# A nanobody against a ferritin-like domain-containing protein

The target was a ferritin-like domain-containing protein from Nocardioidaceae.

Target sequence: MSAGTVVEALQDALAGEHAAVYAYGVIGGRLDYGTRYQDLATGLYADHRDRRDALTQYVADAGAEPVAAEAAYELPVAVESDTDAQRLGQQLEDRCSVLYAGVVATATGGPRSFAVEALGGSALAGVEWGAPSTALPGVEQP

Starting nanobody, numbered sequentially along the chain: DVQLQASGGGSVQAGGSLRLSCVASQNISRFFILGWYRQVPGSQRERVALIDDGDISYAGSVEGRFTISRDNAKNSIYLQMNNLKPEDSAVYYCRAIKRGVYWGQGTQVTVSS

Predicted complex (target, then binder):
Amino acid sequence: MSAGTVVEALQDALAGEHAAVYAYGVIGGRLDYGTRYQDLATGLYADHRDRRDALTQYVADAGAEPVAAEAAYELPVAVESDTDAQRLGQQLEDRCSVLYAGVVATATGGPRSFAVEALGGSALAGVEWGAPSTALPGVEQP
Amino acid sequence: DVQLQASGGGSVQAGGSLRLSCVASQNISRFFILGWYRQVPGSQRERVALIDDGDISYAGSVEGRFTISRDNAKNSIYLQMNNLKPEDSAVYYCRAIKRGVYWGQGTQVTVSS
Repeated sequence: MSAGTVVEALQDALAGEHAAVYAYGVIGGRLDYGTRYQDLATGLYADHRDRRDALTQYVADAGAEPVAAEAAYELPVAVESDTDAQRLGQQLEDRCSVLYAGVVATATGGPRSFAVEALGGSALAGVEWGAPSTALPGVEQP
Repeated sequence: DVQLQASGGGSVQAGGSLRLSCVASQNISRFFILGWYRQVPGSQRERVALIDDGDISYAGSVEGRFTISRDNAKNSIYLQMNNLKPEDSAVYYCRAIKRGVYWGQGTQVTVSS
């Protein structure tokens, strides 16, 4: 029984990562090159692609067929501004956190360790999106 | 970035043995899953053997004949292949997973009748 529950959690996380990869591609393409939010989106795009590839392998290792990406996804927010990117990024990372919490609750061994690390990574990414778009970490306007 | 270097492939007659090695550029104790896959041209890569912490698993077709092991001090993963059959001919790839997936370049194993 528990193996089926773990596989379901991994597949849910994989489906979520497929959507995140698509969405971060859109965010990265809509933002001005060289800005903090564009750089953040580019880095997170790479991170989510890594997670997608790892989850694909974890599902295959368990003997199941990894869920495929959809051709496209409907984004909950059209990305037209820095604020749109911030909101979408926060939503994506919050969703990923929930999905990885599900893996942590059901998995053991390597898949669980992976999910704990991914959960922490999404929490950090949420904090990064919550910071102002300015390039510097200092307090600009208290 | 993690690099994996596979070696130990070669040609052998059926019934023979080979030992594959895979050396990592980083400490292998930090990876969540280590393993070996194999691929015949025109087919998907096939799982051969995995180490998930203390849990070791094998594909049914190799169970009892192959043994996966690791040596953390040498940053190496091994695959001991005994009683080789022509069906075992393939390119063998080591793989490590942590945040992402890392593959070795492959080493050819050819088993002749």

All structures and outcomes here came from a prediction model rather than measurement, and real binding may differ.

## The three CDR loops

The first candidate, with histidine in place of the nanobody's Phe32, was predicted to diminish binding. This CDR1 phenylalanine had rested against the target's Gly110, Ser113, Phe114 and Glu117, whereas the mutant could not be placed reliably. In this setting, the smaller, more polar ring may have covered that helical surface less well.

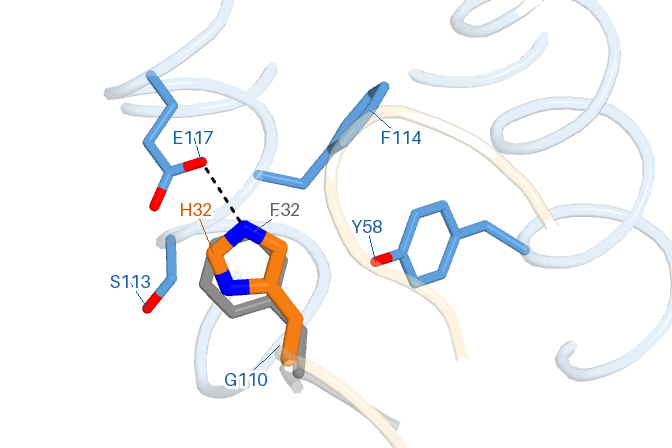
Histidine in place of Phe32 near target Phe114 and Glu117, with the old side chain gray, the new one orange and target residues blue. The close-ups each come from a single predicted structure, whose polar contacts are dashed; the text counts only contacts that most of the models share.

Glutamate in place of Ile33, together with leucine in place of Ile97, came out far behind in the prediction. Both isoleucines, in CDR1 and CDR3 respectively, had touched the target's Tyr58, and Ile97 also met its Ala54. No dependable complex emerged. A negative charge may have suited this acidic target poorly, but the mutations' effects could not be separated.

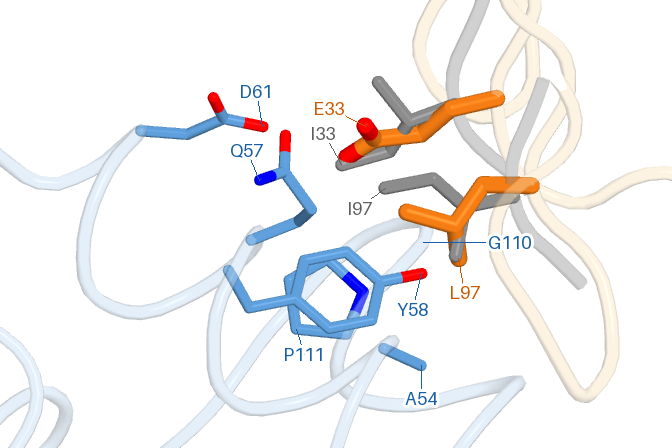
Glutamate in place of Ile33 and leucine in place of Ile97, with target Ala54 and Tyr58.

Tyrosine in place of Asp52, in CDR2, was computed to be highly unfavorable. The aspartate had lain against the target's Gly109 and hydrogen-bonded to the Gly110 backbone. The mutant's position was uncertain, perhaps because a bulky ring could not reproduce that close approach to the main chain.

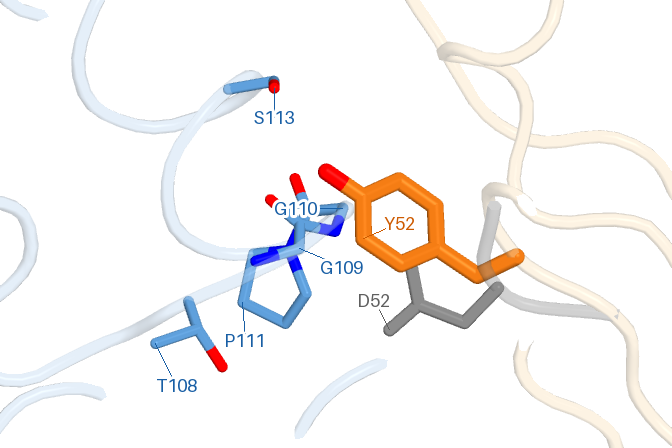
Tyrosine in place of Asp52, overlaid on the earlier design's pose, near target Gly109 and Gly110.

With threonine in place of Ile97, predicted affinity decreased sharply. No convincing binding mode replaced the isoleucine's packing against target Ala54 and Tyr58. Threonine keeps the branched shape but is shorter and polar, suggesting that this patch needed more hydrocarbon.

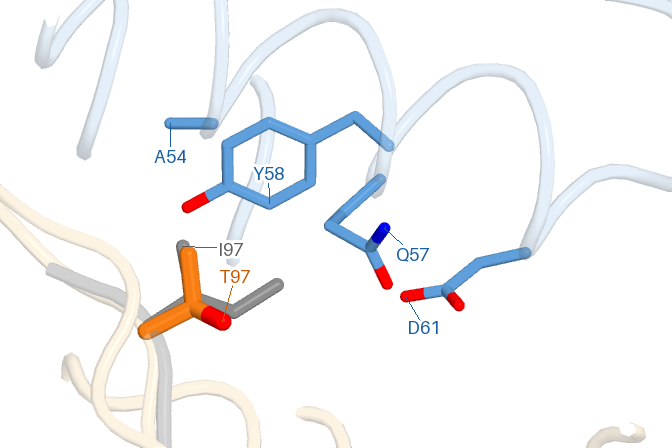
Threonine in place of Ile97, overlaid on the earlier design's pose, near target Ala54 and Tyr58.

Arginine in place of Lys98 was predicted to boost binding. The CDR3 lysine had only grazed the target's Tyr58, Phe114 and Glu117. Arginine formed a salt bridge with Glu117, and its backbone hydrogen-bonded to Tyr58. Its longer reach and broad guanidinium group probably engaged the carboxylate better. This candidate became the working design.

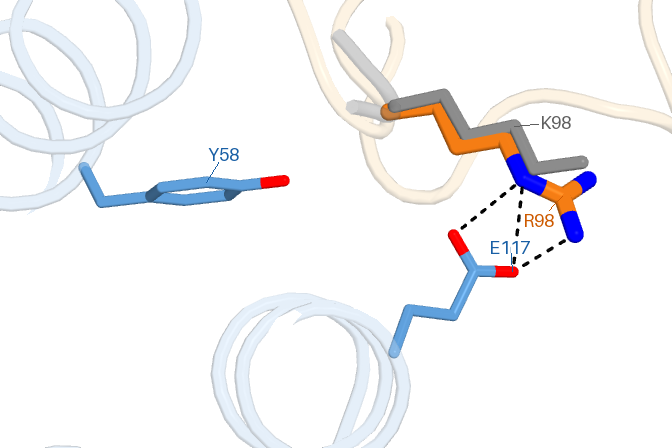
Arginine in place of Lys98, with target Tyr58 and Glu117.

A candidate with leucine in place of Ile97 and isoleucine in place of Val101 underperformed the working design in silico. Both CDR3 residues kept their contacts and added more: Leu97 reached target Ala54 and Gln57, and Ile101 reached Ala54. However, the nanobody's framework Arg47 lost its hydrogen bond to the backbone of target Asp61. The extra packing may have come at the cost of shifting the binder.

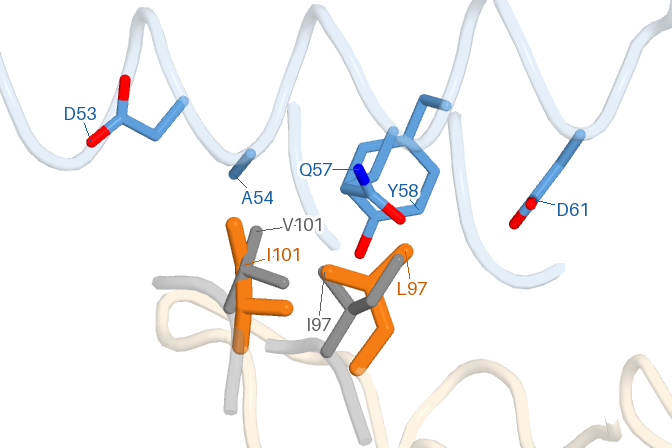
Leucine in place of Ile97 and isoleucine in place of Val101, with target Ala54, Gln57 and Tyr58.

Glutamine in place of Asp52 was predicted to diminish binding greatly, and left no trustworthy pose. Although glutamine can form hydrogen bonds, it is longer and uncharged. As with tyrosine, the result suggested that the backbone of target Gly110 was best met by a short carboxylate.

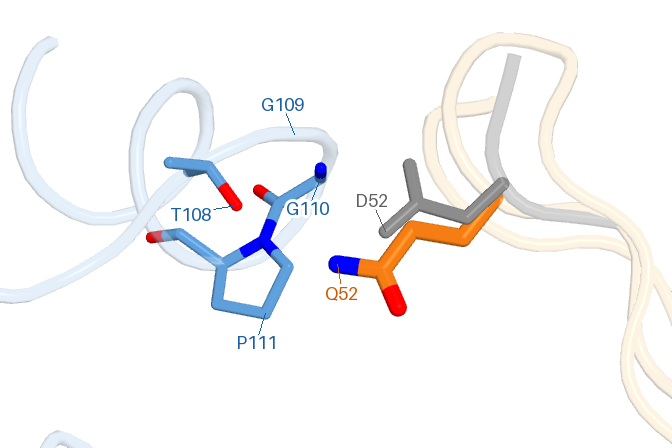
Glutamine in place of Asp52, overlaid on the earlier design's pose, near target Gly109 and Gly110.

Histidine in place of Phe32, now alongside Arg98, came out far behind in the prediction. The ring still touched target Gly110, Ser113 and Phe114 but no longer Glu117, against which the nanobody's Arg98 now packed. Arg98 lost its backbone bond to target Tyr58, and the nanobody's Leu50 left target Asp61. Here histidine apparently gave up packing without gaining hydrogen bonds.

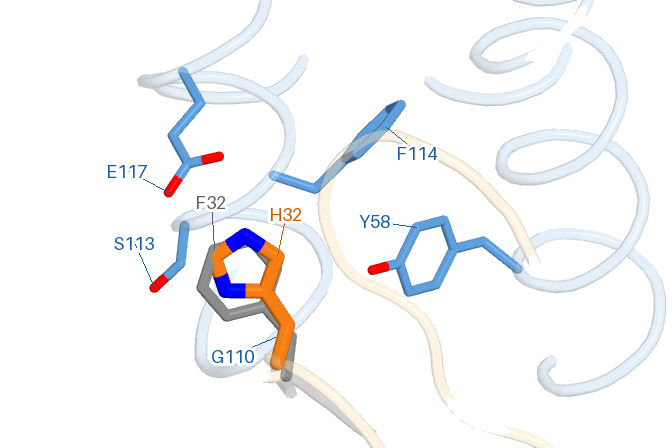
Histidine in place of Phe32, with target Ser113, Phe114 and Glu117.

Combining tyrosine in place of Asp52 with lysine in place of Val101 was computed to be strongly unfavorable. The aspartate had engaged target Gly109 and Gly110, and the valine target Asp53 and Gln57, but the mutant had no well-defined placement. Since the tyrosine had already fared badly alone, little could be concluded about the lysine.

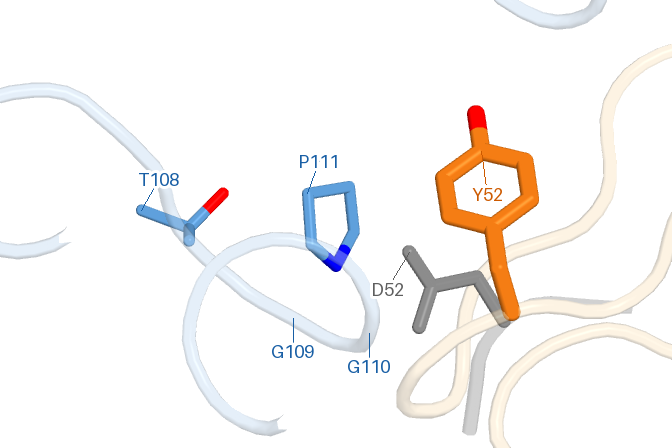
Tyrosine in place of Asp52, overlaid on the earlier design's pose, near target Gly109 and Gly110.

## The surface facing Asp61, Tyr58 and Glu117

Predicted affinity decreased steeply with tyrosine in place of Leu50. This CDR2 leucine had leaned on the target's Asp61, which the nanobody's Tyr37, Arg47 and Arg95 also engaged. The model found no reliable arrangement for the mutant, possibly because the ring disturbed that polar cluster.

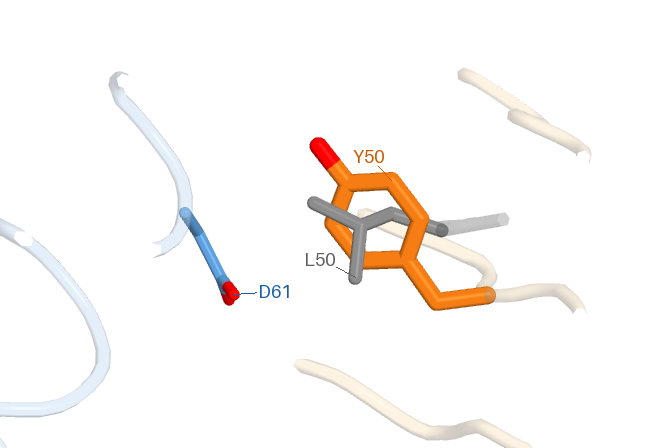
Tyrosine in place of Leu50, with target Asp61.

Tyrosine in place of Phe32, paired with proline in place of Leu50, underperformed in silico. Tyr32 hydrogen-bonded to target Glu117 and the Ser113 backbone, and the nanobody's Arg99 gained packing on Glu117. Pro50, however, made no lasting contact, while Arg47 and Arg98 lost their bonds to target Asp61 and Tyr58, respectively. Proline can distort a β-strand, though neither mutation was tested alone.

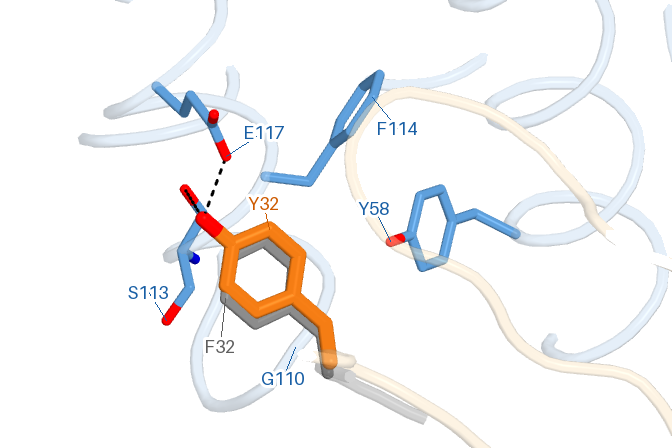
Tyrosine in place of Phe32, with target Ser113, Phe114 and Glu117.

Serine in place of Ile33 was predicted to boost binding greatly. Isoleucine had only packed against target Tyr58, whereas serine both packed and hydrogen-bonded to it. The nanobody's Asp53 also gained contact with target Gly109 and a hydrogen bond to Ser113. Hydrogen bonds from the nanobody's Arg47, Asp52 and Arg98 were lost, so the small hydroxyl side chain seemed to let the interface settle differently. Ser33 joined Arg98 in the working design.

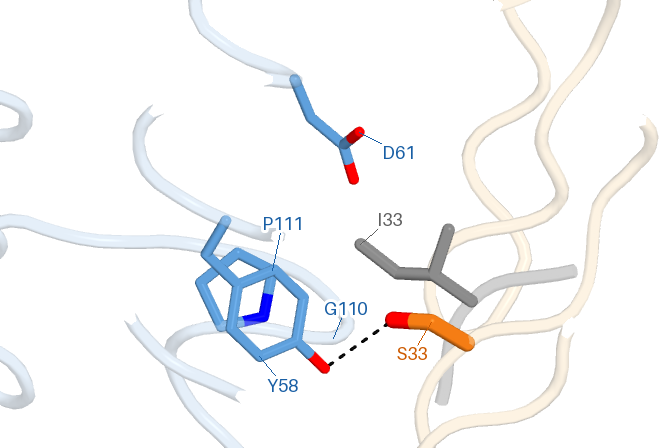
Serine in place of Ile33, with target Tyr58.

Phenylalanine in place of Leu50 came out behind in the prediction. Unlike leucine, it kept no consistent hold on target Asp61, although the nanobody's Arg47 gained packing, a salt bridge and a hydrogen bond there. These contacts did not readily explain the decline, but leucine had now outranked both aromatic replacements.

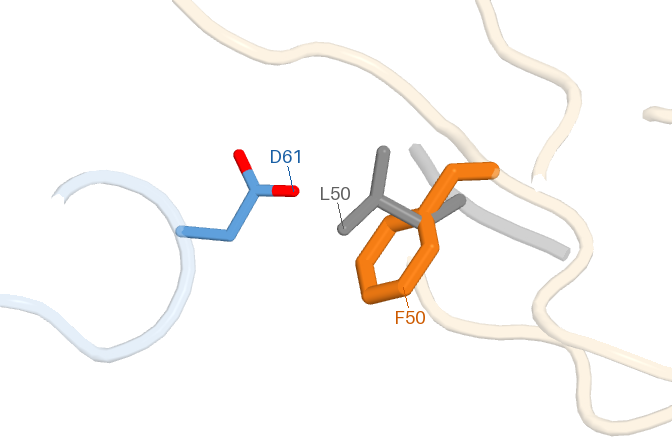
Phenylalanine in place of Leu50, with target Asp61.

## The CDR1 and CDR3 contacts and the edge of CDR2

Histidine in place of Phe32, together with alanine in place of Val101, outperformed the working design in silico. This time histidine retained all of phenylalanine's packing partners and hydrogen-bonded to target Ser113 and Glu117. Ala101 only brushed target Asp53, Ala54 and Gln57, where valine had packed, and the framework's Trp103 now met Gln57. The nanobody's Asp53 traded its hydrogen bond to target Ser113 for packing. Ser33 or Ala101 may have allowed histidine a better fit than before, but neither new mutation could be credited alone. Both were carried forward.

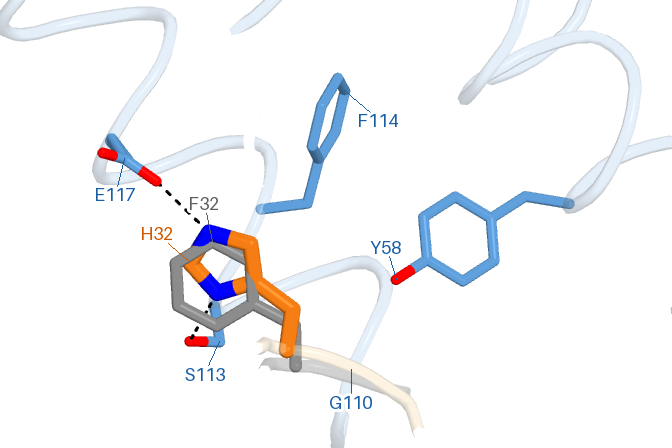
Histidine in place of Phe32, with target Ser113, Phe114 and Glu117.

Tyrosine in place of the nanobody's Asp53 was computed to be very unfavorable. The CDR2 aspartate had sat against target Gly109 and Ser113. Tyrosine instead packed on Gly110, Ser113 and Phe114 and hydrogen-bonded to Glu117, while the nanobody's Arg98 lost its packing on that glutamate. The ring may have intruded on a patch already served by His32 and Arg98.

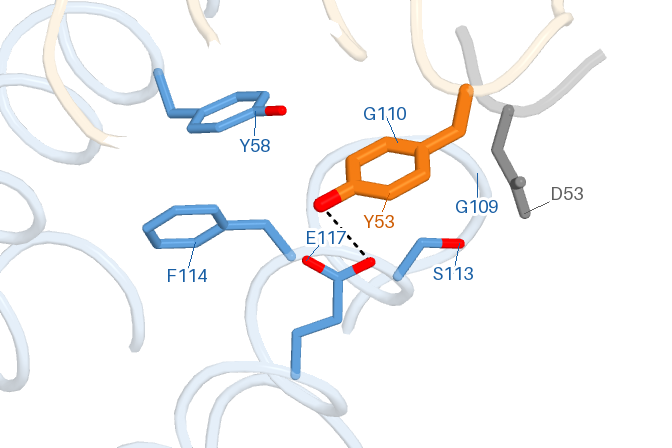
Tyrosine in place of the nanobody's Asp53, with target Ser113, Phe114 and Glu117.

## The interface as a whole

The best design carried His32, Ser33, Arg98 and Ala101. It came out far ahead of the starting nanobody in the prediction, with a confidently modelled interface.

Its sequence was: DVQLQASGGGSVQAGGSLRLSCVASQNISRFHSLGWYRQVPGSQRERVALIDDGDISYAGSVEGRFTISRDNAKNSIYLQMNNLKPEDSAVYYCRAIRRGAYWGQGTQVTVSS

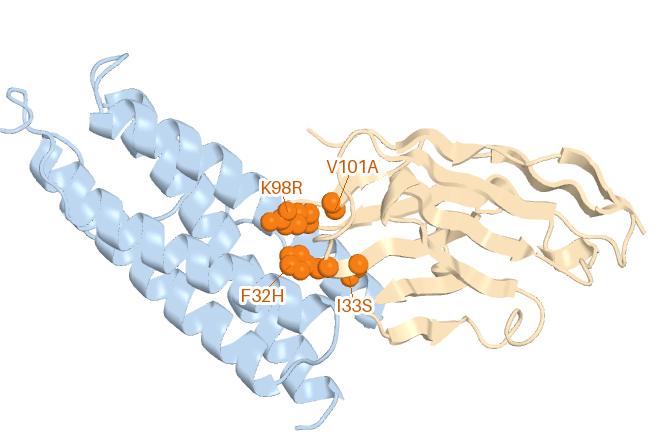
The final complex, with the target pale blue, the nanobody pale orange and side chains differing from the start as orange spheres.

The predictions favored a binder that met the target's acidic residues with arginines: Arg98 at Glu117, and Arg95 at Asp61 and Gln57. The nanobody's Tyr37 and Arg47 added hydrogen bonds to Asp61, and Trp103 packed on Gln57. Target Tyr58 was best served by a small hydroxyl side chain at binder position 33 and isoleucine at 97. The aspartates at binder positions 52 and 53 suited the surface around target Gly109 and Gly110.

Binder position 32 held a ring against target Phe114 in every candidate with a reliable pose, but histidine was preferred only alongside Ser33 and Ala101, where it also formed hydrogen bonds. The predictions argued against aromatic rings at binder positions 50, 52 and 53, glutamine at 52 and threonine at 97, and against adding contacts that displaced existing ones.